The target is a YqcC-like domain-containing protein from Enterobacterales.

Target sequence: MTLHQQVRQRLFDIEQAMRDAEIWQPQPPARAAFDSVEPFCIDTMEAQQWLQWILLPRMHALLDRDAPLPQRFALTPYFEEALPEAQALLQQLRQLDSLLGGEAHD

Starting minibinder: MARLSARERRAEQLREIFGGSEEDERRFRERMERLEREGKISSRLARALIRSYRADVEFYVALAEAA

Every structure and binding outcome here is predicted by computation, and none is measured.

## Round 1

What does E58M+A66M, in the binder's third helix, do to the starting design?

The modelled interaction gets much weaker. Binder Glu58 lies against target Gln71, whereas methionine meets Pro70 instead. Met66 reaches target Leu62 and Arg65, which alanine only grazes, but other binder residues lose contacts with target Pro39, Ile54 and Ala74. The new side chains may disturb the helix's overall fit.

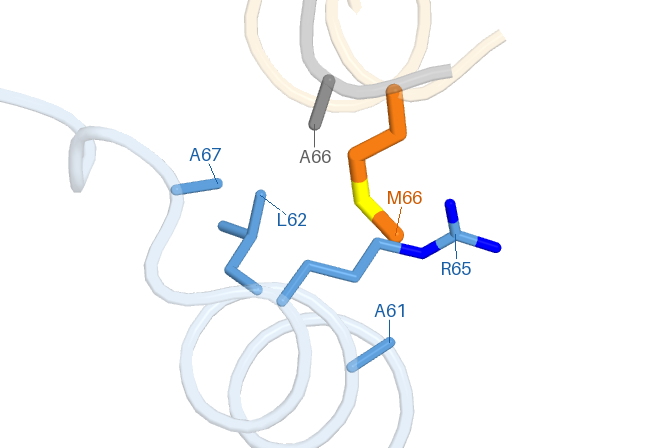
A66M beside target Ala61, Leu62, Arg65 and Ala67, with the old side chain gray, the new one orange and target residues blue. The close-ups each come from a single predicted structure, whose polar contacts are dashed; a bond that most other predictions lack is treated as absent in the text.

## Round 2

How does F28T+Y53H, spanning the second and third helices, fare?

It comes out behind in the prediction, so the starting design remains the incumbent. Binder Phe28 and Tyr53 both rest on Pro39 in a target loop. His53 keeps that contact, while the short Thr28 nearly loses it. Aromatic rings pair well with proline, so shrinking these side chains plausibly leaves it less well covered.

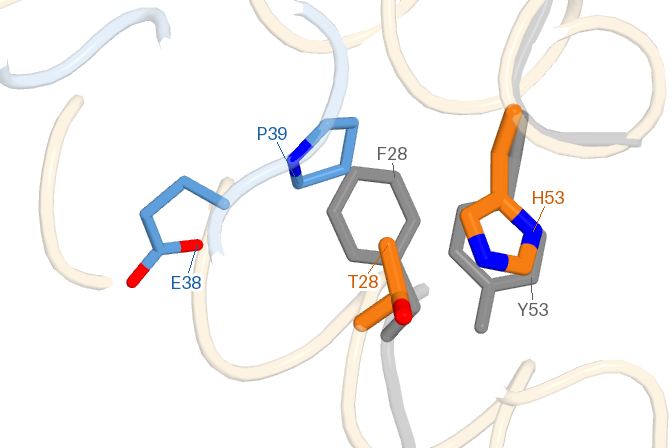
F28T+Y53H near target Glu38 and Pro39.

## Round 3

What follows from R31H+D56Y, facing the same target loop?

The variant is predicted to bind more tightly and becomes the incumbent. In the binder's second helix, His31 replaces a salt bridge to target Glu38 with a hydrogen bond. Tyr56 stays against target Pro39 and Phe40 but gives up aspartate's hydrogen bond to the Phe40 backbone. Its ring may suit these nonpolar neighbours, though either substitution could account for the gain.

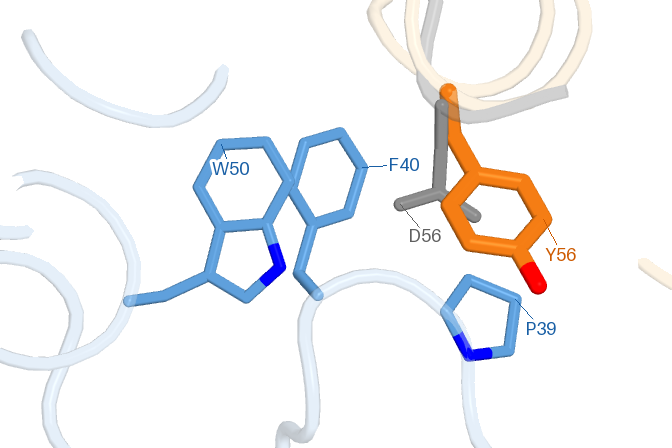
D56Y with target Pro39, Phe40 and Trp50.

## Round 4

How does R44Y+A66Y, putting tyrosines at opposite ends of the third helix, compare?

It falls far behind in the prediction. Binder Tyr44 still touches target Glu81 but cannot form arginine's salt bridge. Tyr66 presses against target Leu62, Arg65 and Ala67, which alanine hardly reaches. The cost may lie in the lost charge pair, the bulk at the helix end, or both.

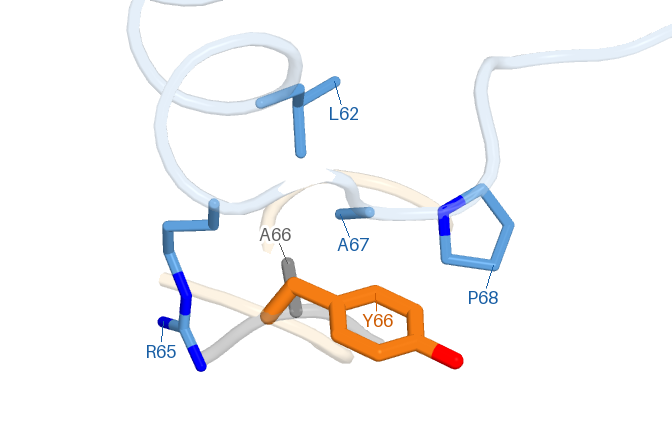
A66Y beside target Leu62, Arg65, Ala67 and Pro68.

## Round 5

What happens when S52A+A62G trims side chains in the third helix?

Predicted binding is much weaker, and the binder cannot be placed reliably on the target. In the incumbent, Ser52 touches target Phe40 and hydrogen-bonds to the backbone at Ala74 and Tyr78, while binder Ala62 meets target Pro70. Alanine lacks serine's hydroxyl and glycine tends to loosen helices, so both changes are suspects.

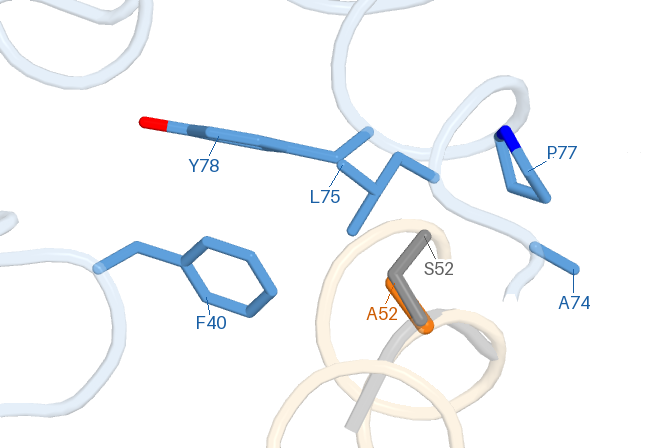
S52A among target Phe40, Ala74, Leu75, Pro77 and Tyr78.

## Round 6

Where does R7L+A48G, in the first and third helices, leave the design?

The modelled interaction gets weaker. Binder Arg7 only brushes target Pro68, whereas Leu7 reaches target Ile54 and Arg58. Gly48 largely gives up alanine's contact with target Glu81. Elsewhere, binder Leu45 gains target Ala82 and binder Tyr53 loses target Pro39. These mixed changes point to no clear cause.

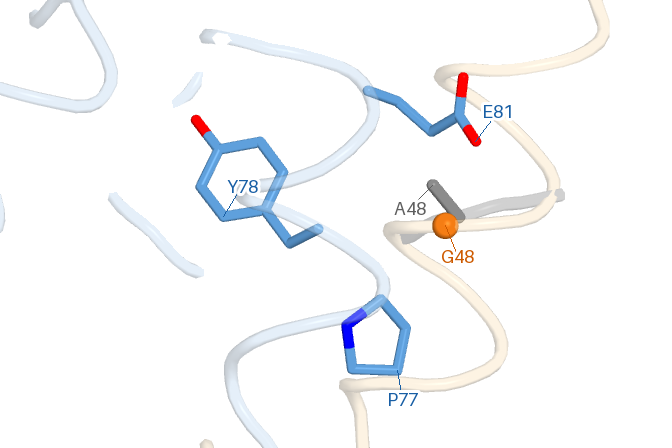
A48G next to target Pro77, Tyr78 and Glu81.

## Round 7

What is the effect of replacing third-helix leucines with L45D+L63V?

This variant is predicted to bind far more weakly. Binder Leu45 lies against target Tyr78 and Glu81; aspartate loses the ring and scarcely reaches the glutamate, whose like charge may repel it. The shorter Val63 keeps target Arg58 but loses Leu62. Reduced nonpolar contact at both sites is a likely explanation.

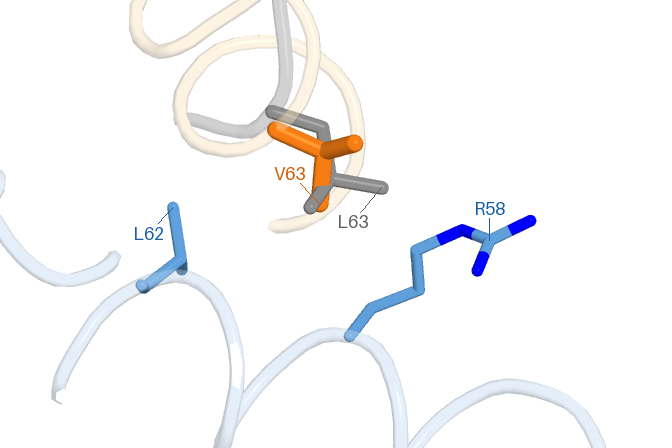
L63V with target Arg58 and Leu62.

## Round 8

How does the prediction respond when E58I+E65A removes acidic side chains from the third helix?

The variant comes out far behind, with no dependable bound arrangement. In the incumbent, Glu58 touches target Gln71, and Glu65 only skims target Pro68. Together with round 1, this suggests that binder position 58 prefers glutamate to a nonpolar residue, although neither round changes it alone.

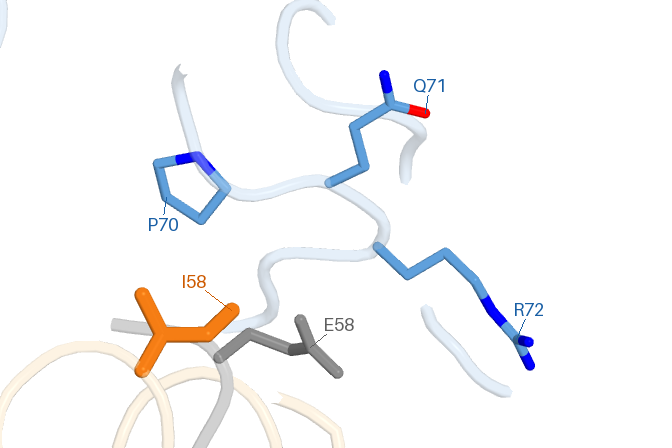
E58I near target Pro70, Gln71 and Arg72.

## Round 9

What does H31Y do on its own?

Predicted binding is about the same, and the incumbent keeps His31. Its hydrogen bond to target Glu38 gives way to a tyrosine lying against target Glu38 and Ile42. The added surface contact may roughly offset the lost polar one.

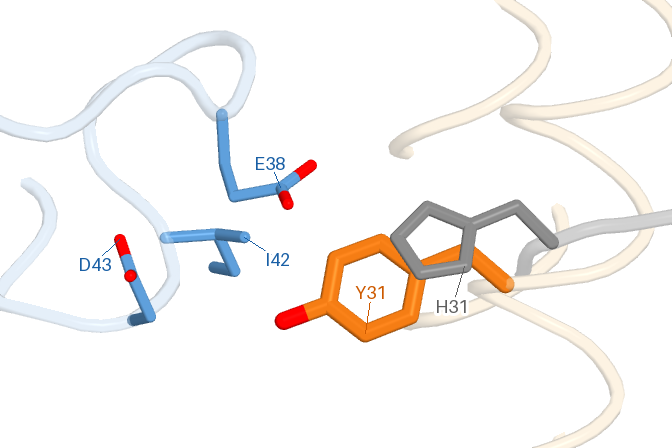
H31Y beside target Glu38, Ile42 and Asp43.

## Round 10

How does R7M+A55S, in the first and third helices, turn out?

The modelled interaction weakens sharply. Binder Ala55 sits against target Phe73 and Ala74, while serine retains only Phe73. Met7 exchanges arginine's glancing contact with target Pro68 for contact with Arg58. A hydroxyl may be unwelcome in alanine's nonpolar niche, but round 6 also replaces binder Arg7 and loses ground, so either change could matter.

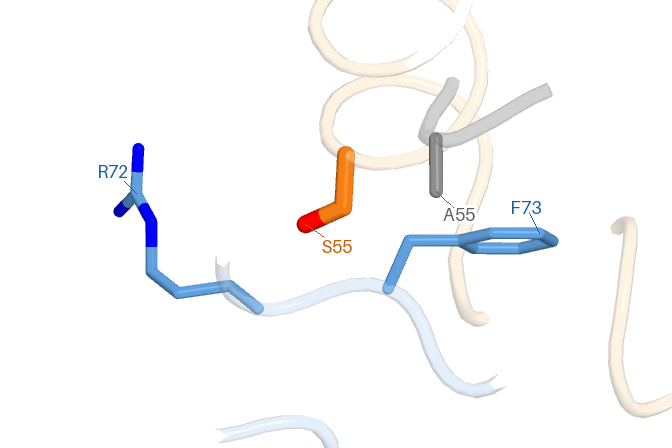
A55S with target Arg72 and Phe73, the old binder superimposed on the new pose.

## Round 11

What comes of F18L, in the binder's first helix?

It comes out ahead in the prediction and is carried forward. Neither phenylalanine nor leucine makes lasting contact with the target here, so the contacts do not explain the gain. An effect on how the binder's own helices fit together is possible.

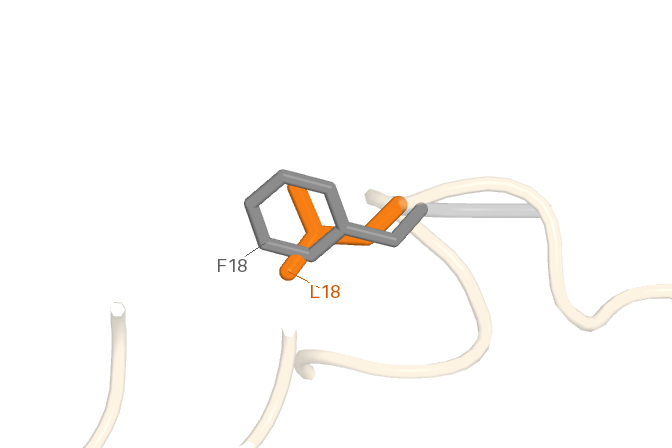
F18L, with no target residue near enough to draw.

## Round 12

What happens when A48I+S52F enlarges side chains a turn apart in the third helix?

The variant is predicted to bind much more weakly, and no trustworthy pose emerges. The incumbent's Ala48 touches target Glu81, and its Ser52 hydrogen-bonds to the target backbone. Phenylalanine cannot make those side-chain bonds, and both replacements probably crowd a close approach. With round 5, this suggests that position 52 needs to be both small and polar.

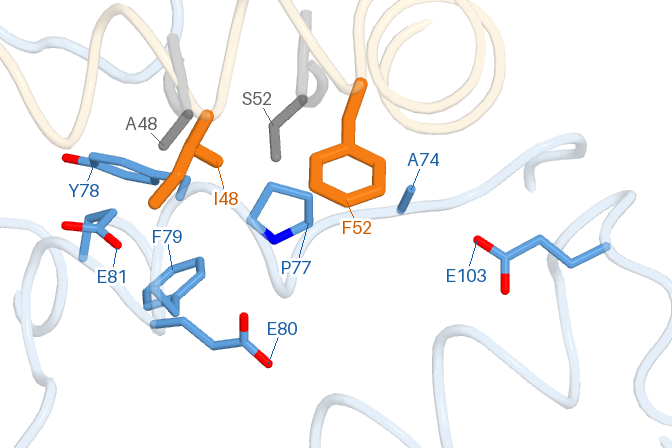
A48I+S52F overlaid on the earlier design's pose, near target Ala74, Pro77, Tyr78 and Glu81.

## Round 13

How does Y56E+F59S, exchanging third-helix rings for polar groups, compare?

It lands far behind in the prediction. Binder Phe59 nestles among target Trp50, Ile54, Leu55, Arg58 and Met59. Serine hydrogen-bonds to Arg58 and touches target Pro70 but vacates that largely hydrophobic pocket. Binder Glu56 keeps target Pro39 and Phe40, adding Trp50 and a hydrogen bond to the Phe40 backbone. The new bonds apparently cannot replace buried aromatic surface.

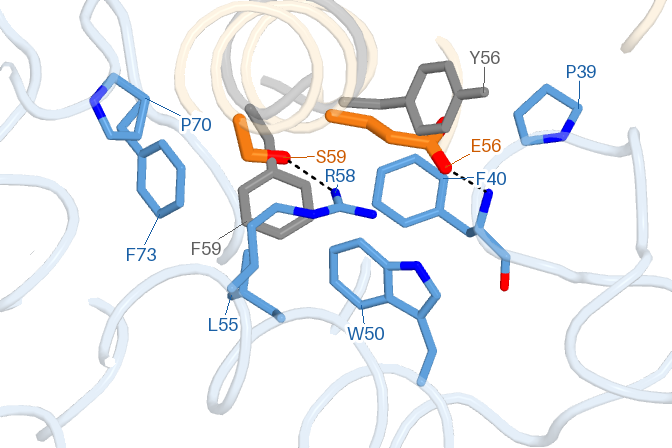
Y56E+F59S among target Pro39, Phe40, Trp50, Leu55, Arg58, Pro70 and Phe73.

## Round 14

What does the added nonpolar bulk of L45W+A62I do?

The modelled interaction gets far weaker. Binder Trp45 keeps target Tyr78 but trades Glu81 for Ala82, and binder Ile62 adds target Leu62 to Pro70. Meanwhile, contacts with target Ile42, Ile54 and Gln71 disappear elsewhere. The larger side chains may nudge the third helix out of its seat.

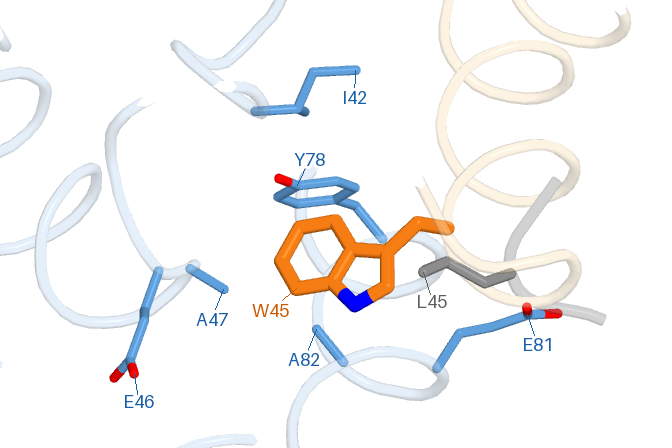
L45W near target Ile42, Tyr78, Glu81 and Ala82.

## Round 15

How does H31R, restoring the starting residue, fare?

It is predicted to bind more weakly. Binder His31 both rests against target Glu38 and hydrogen-bonds to it, whereas arginine forms a salt bridge. The compact ring may fit better in this particular design, which hints that histidine contributes to the gain in round 3.

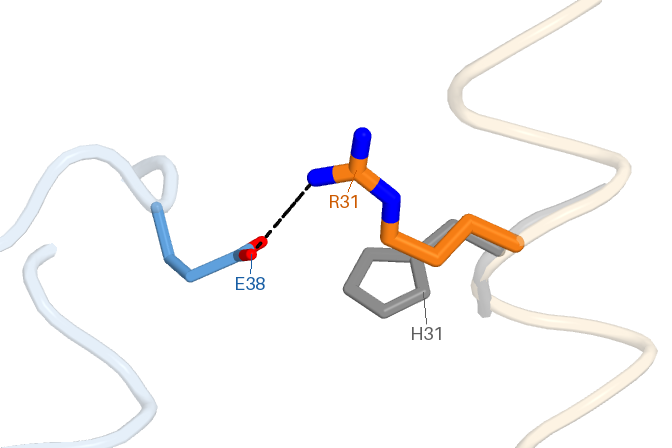
H31R facing target Glu38.

## Round 16

What results from F28Y+A48G, in the second and third helices?

The modelled interaction gets stronger, and both substitutions join the incumbent. Binder Tyr28 keeps an aromatic ring on target Pro39. Gly48 mostly withdraws from target Glu81, while binder Leu45 gains target Ala82. Those shifts also accompany A48G in round 6, so the opposite result may reflect its different partner or the presence of binder Leu18. Neither substitution can be credited alone.

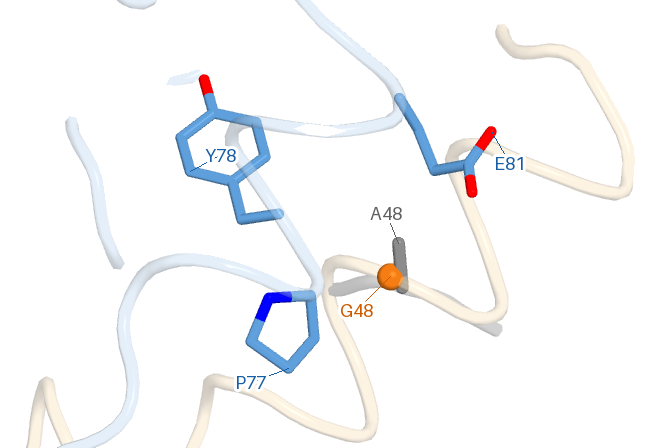
A48G beside target Pro77, Tyr78 and Glu81.

## Round 17

With binder Tyr28 and Gly48 in place, what does H31R do?

The prediction is essentially level, and His31 stays. Arginine again replaces histidine's hydrogen bond and close contact with a salt bridge to target Glu38. The same exchange is costly in round 15, so the preference seems to depend on the surrounding design.

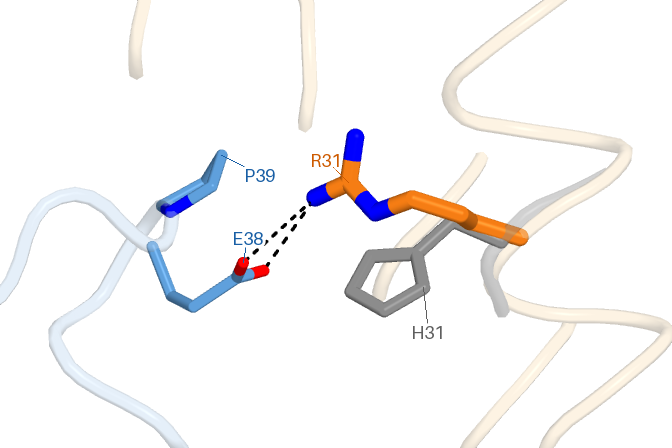
H31R with target Glu38 and Pro39.

## Round 18

How does S5T+H31R, adding a change in a binder loop, compare?

Predicted binding is about unchanged, and the incumbent stands. Neither serine nor threonine at position 5 engages the target consistently. Binder Arg31 again forms a salt bridge to target Glu38 in place of histidine's contacts, and binder Leu45 loses target Glu81 without evident net cost.

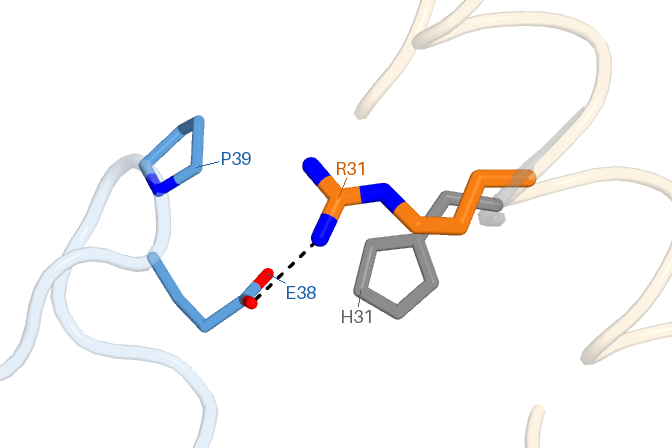
H31R near target Glu38 and Pro39.

## What the predictions favor

The best design is that of round 16, carrying F18L+F28Y+R31H+A48G+D56Y. It is predicted to bind far more tightly than the start, and its interface is modelled with confidence.

Final sequence: MARLSARERRAEQLREILGGSEEDERRYREHMERLEREGKISSRLARGLIRSYRAYVEFYVALAEAA

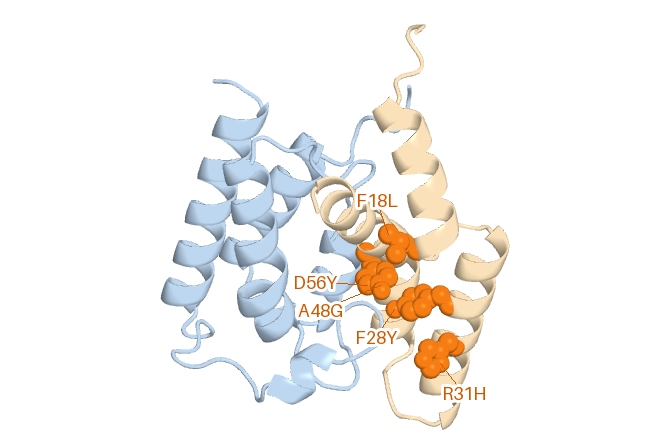
The final complex, with the target pale blue, the binder pale orange and side chains that differ from the start as orange spheres.

The predictions favor a binder whose third helix carries most of the interface. Its Phe59 fills the hydrophobic pocket around target Trp50, Ile54, Leu55 and Met59, while Leu45 covers target Tyr78 and Leu63 meets target Arg58 and Leu62. Aromatic residues at binder positions 28, 53 and 56 suit the target loop around Pro39.

Small side chains are favored where the helix runs close to the target: glycine or alanine at binder position 48, alanine at 55 and 62, and serine at 52 for hydrogen bonds to the target backbone. In the final model, binder Arg44 pairs with target Glu81, and binder Glu58 with target Arg72. Binder position 31 is more tolerant, with histidine matching or beating the alternatives tried opposite target Glu38. Away from the interface, leucine is preferred to phenylalanine at binder position 18.

The predictions argue against making the nonpolar contacts polar, removing the charges at binder positions 44 and 58, or adding bulk at 45, 48, 52, 62 or 66. Most of this evidence comes from paired substitutions, so the preferences at individual positions remain inferences.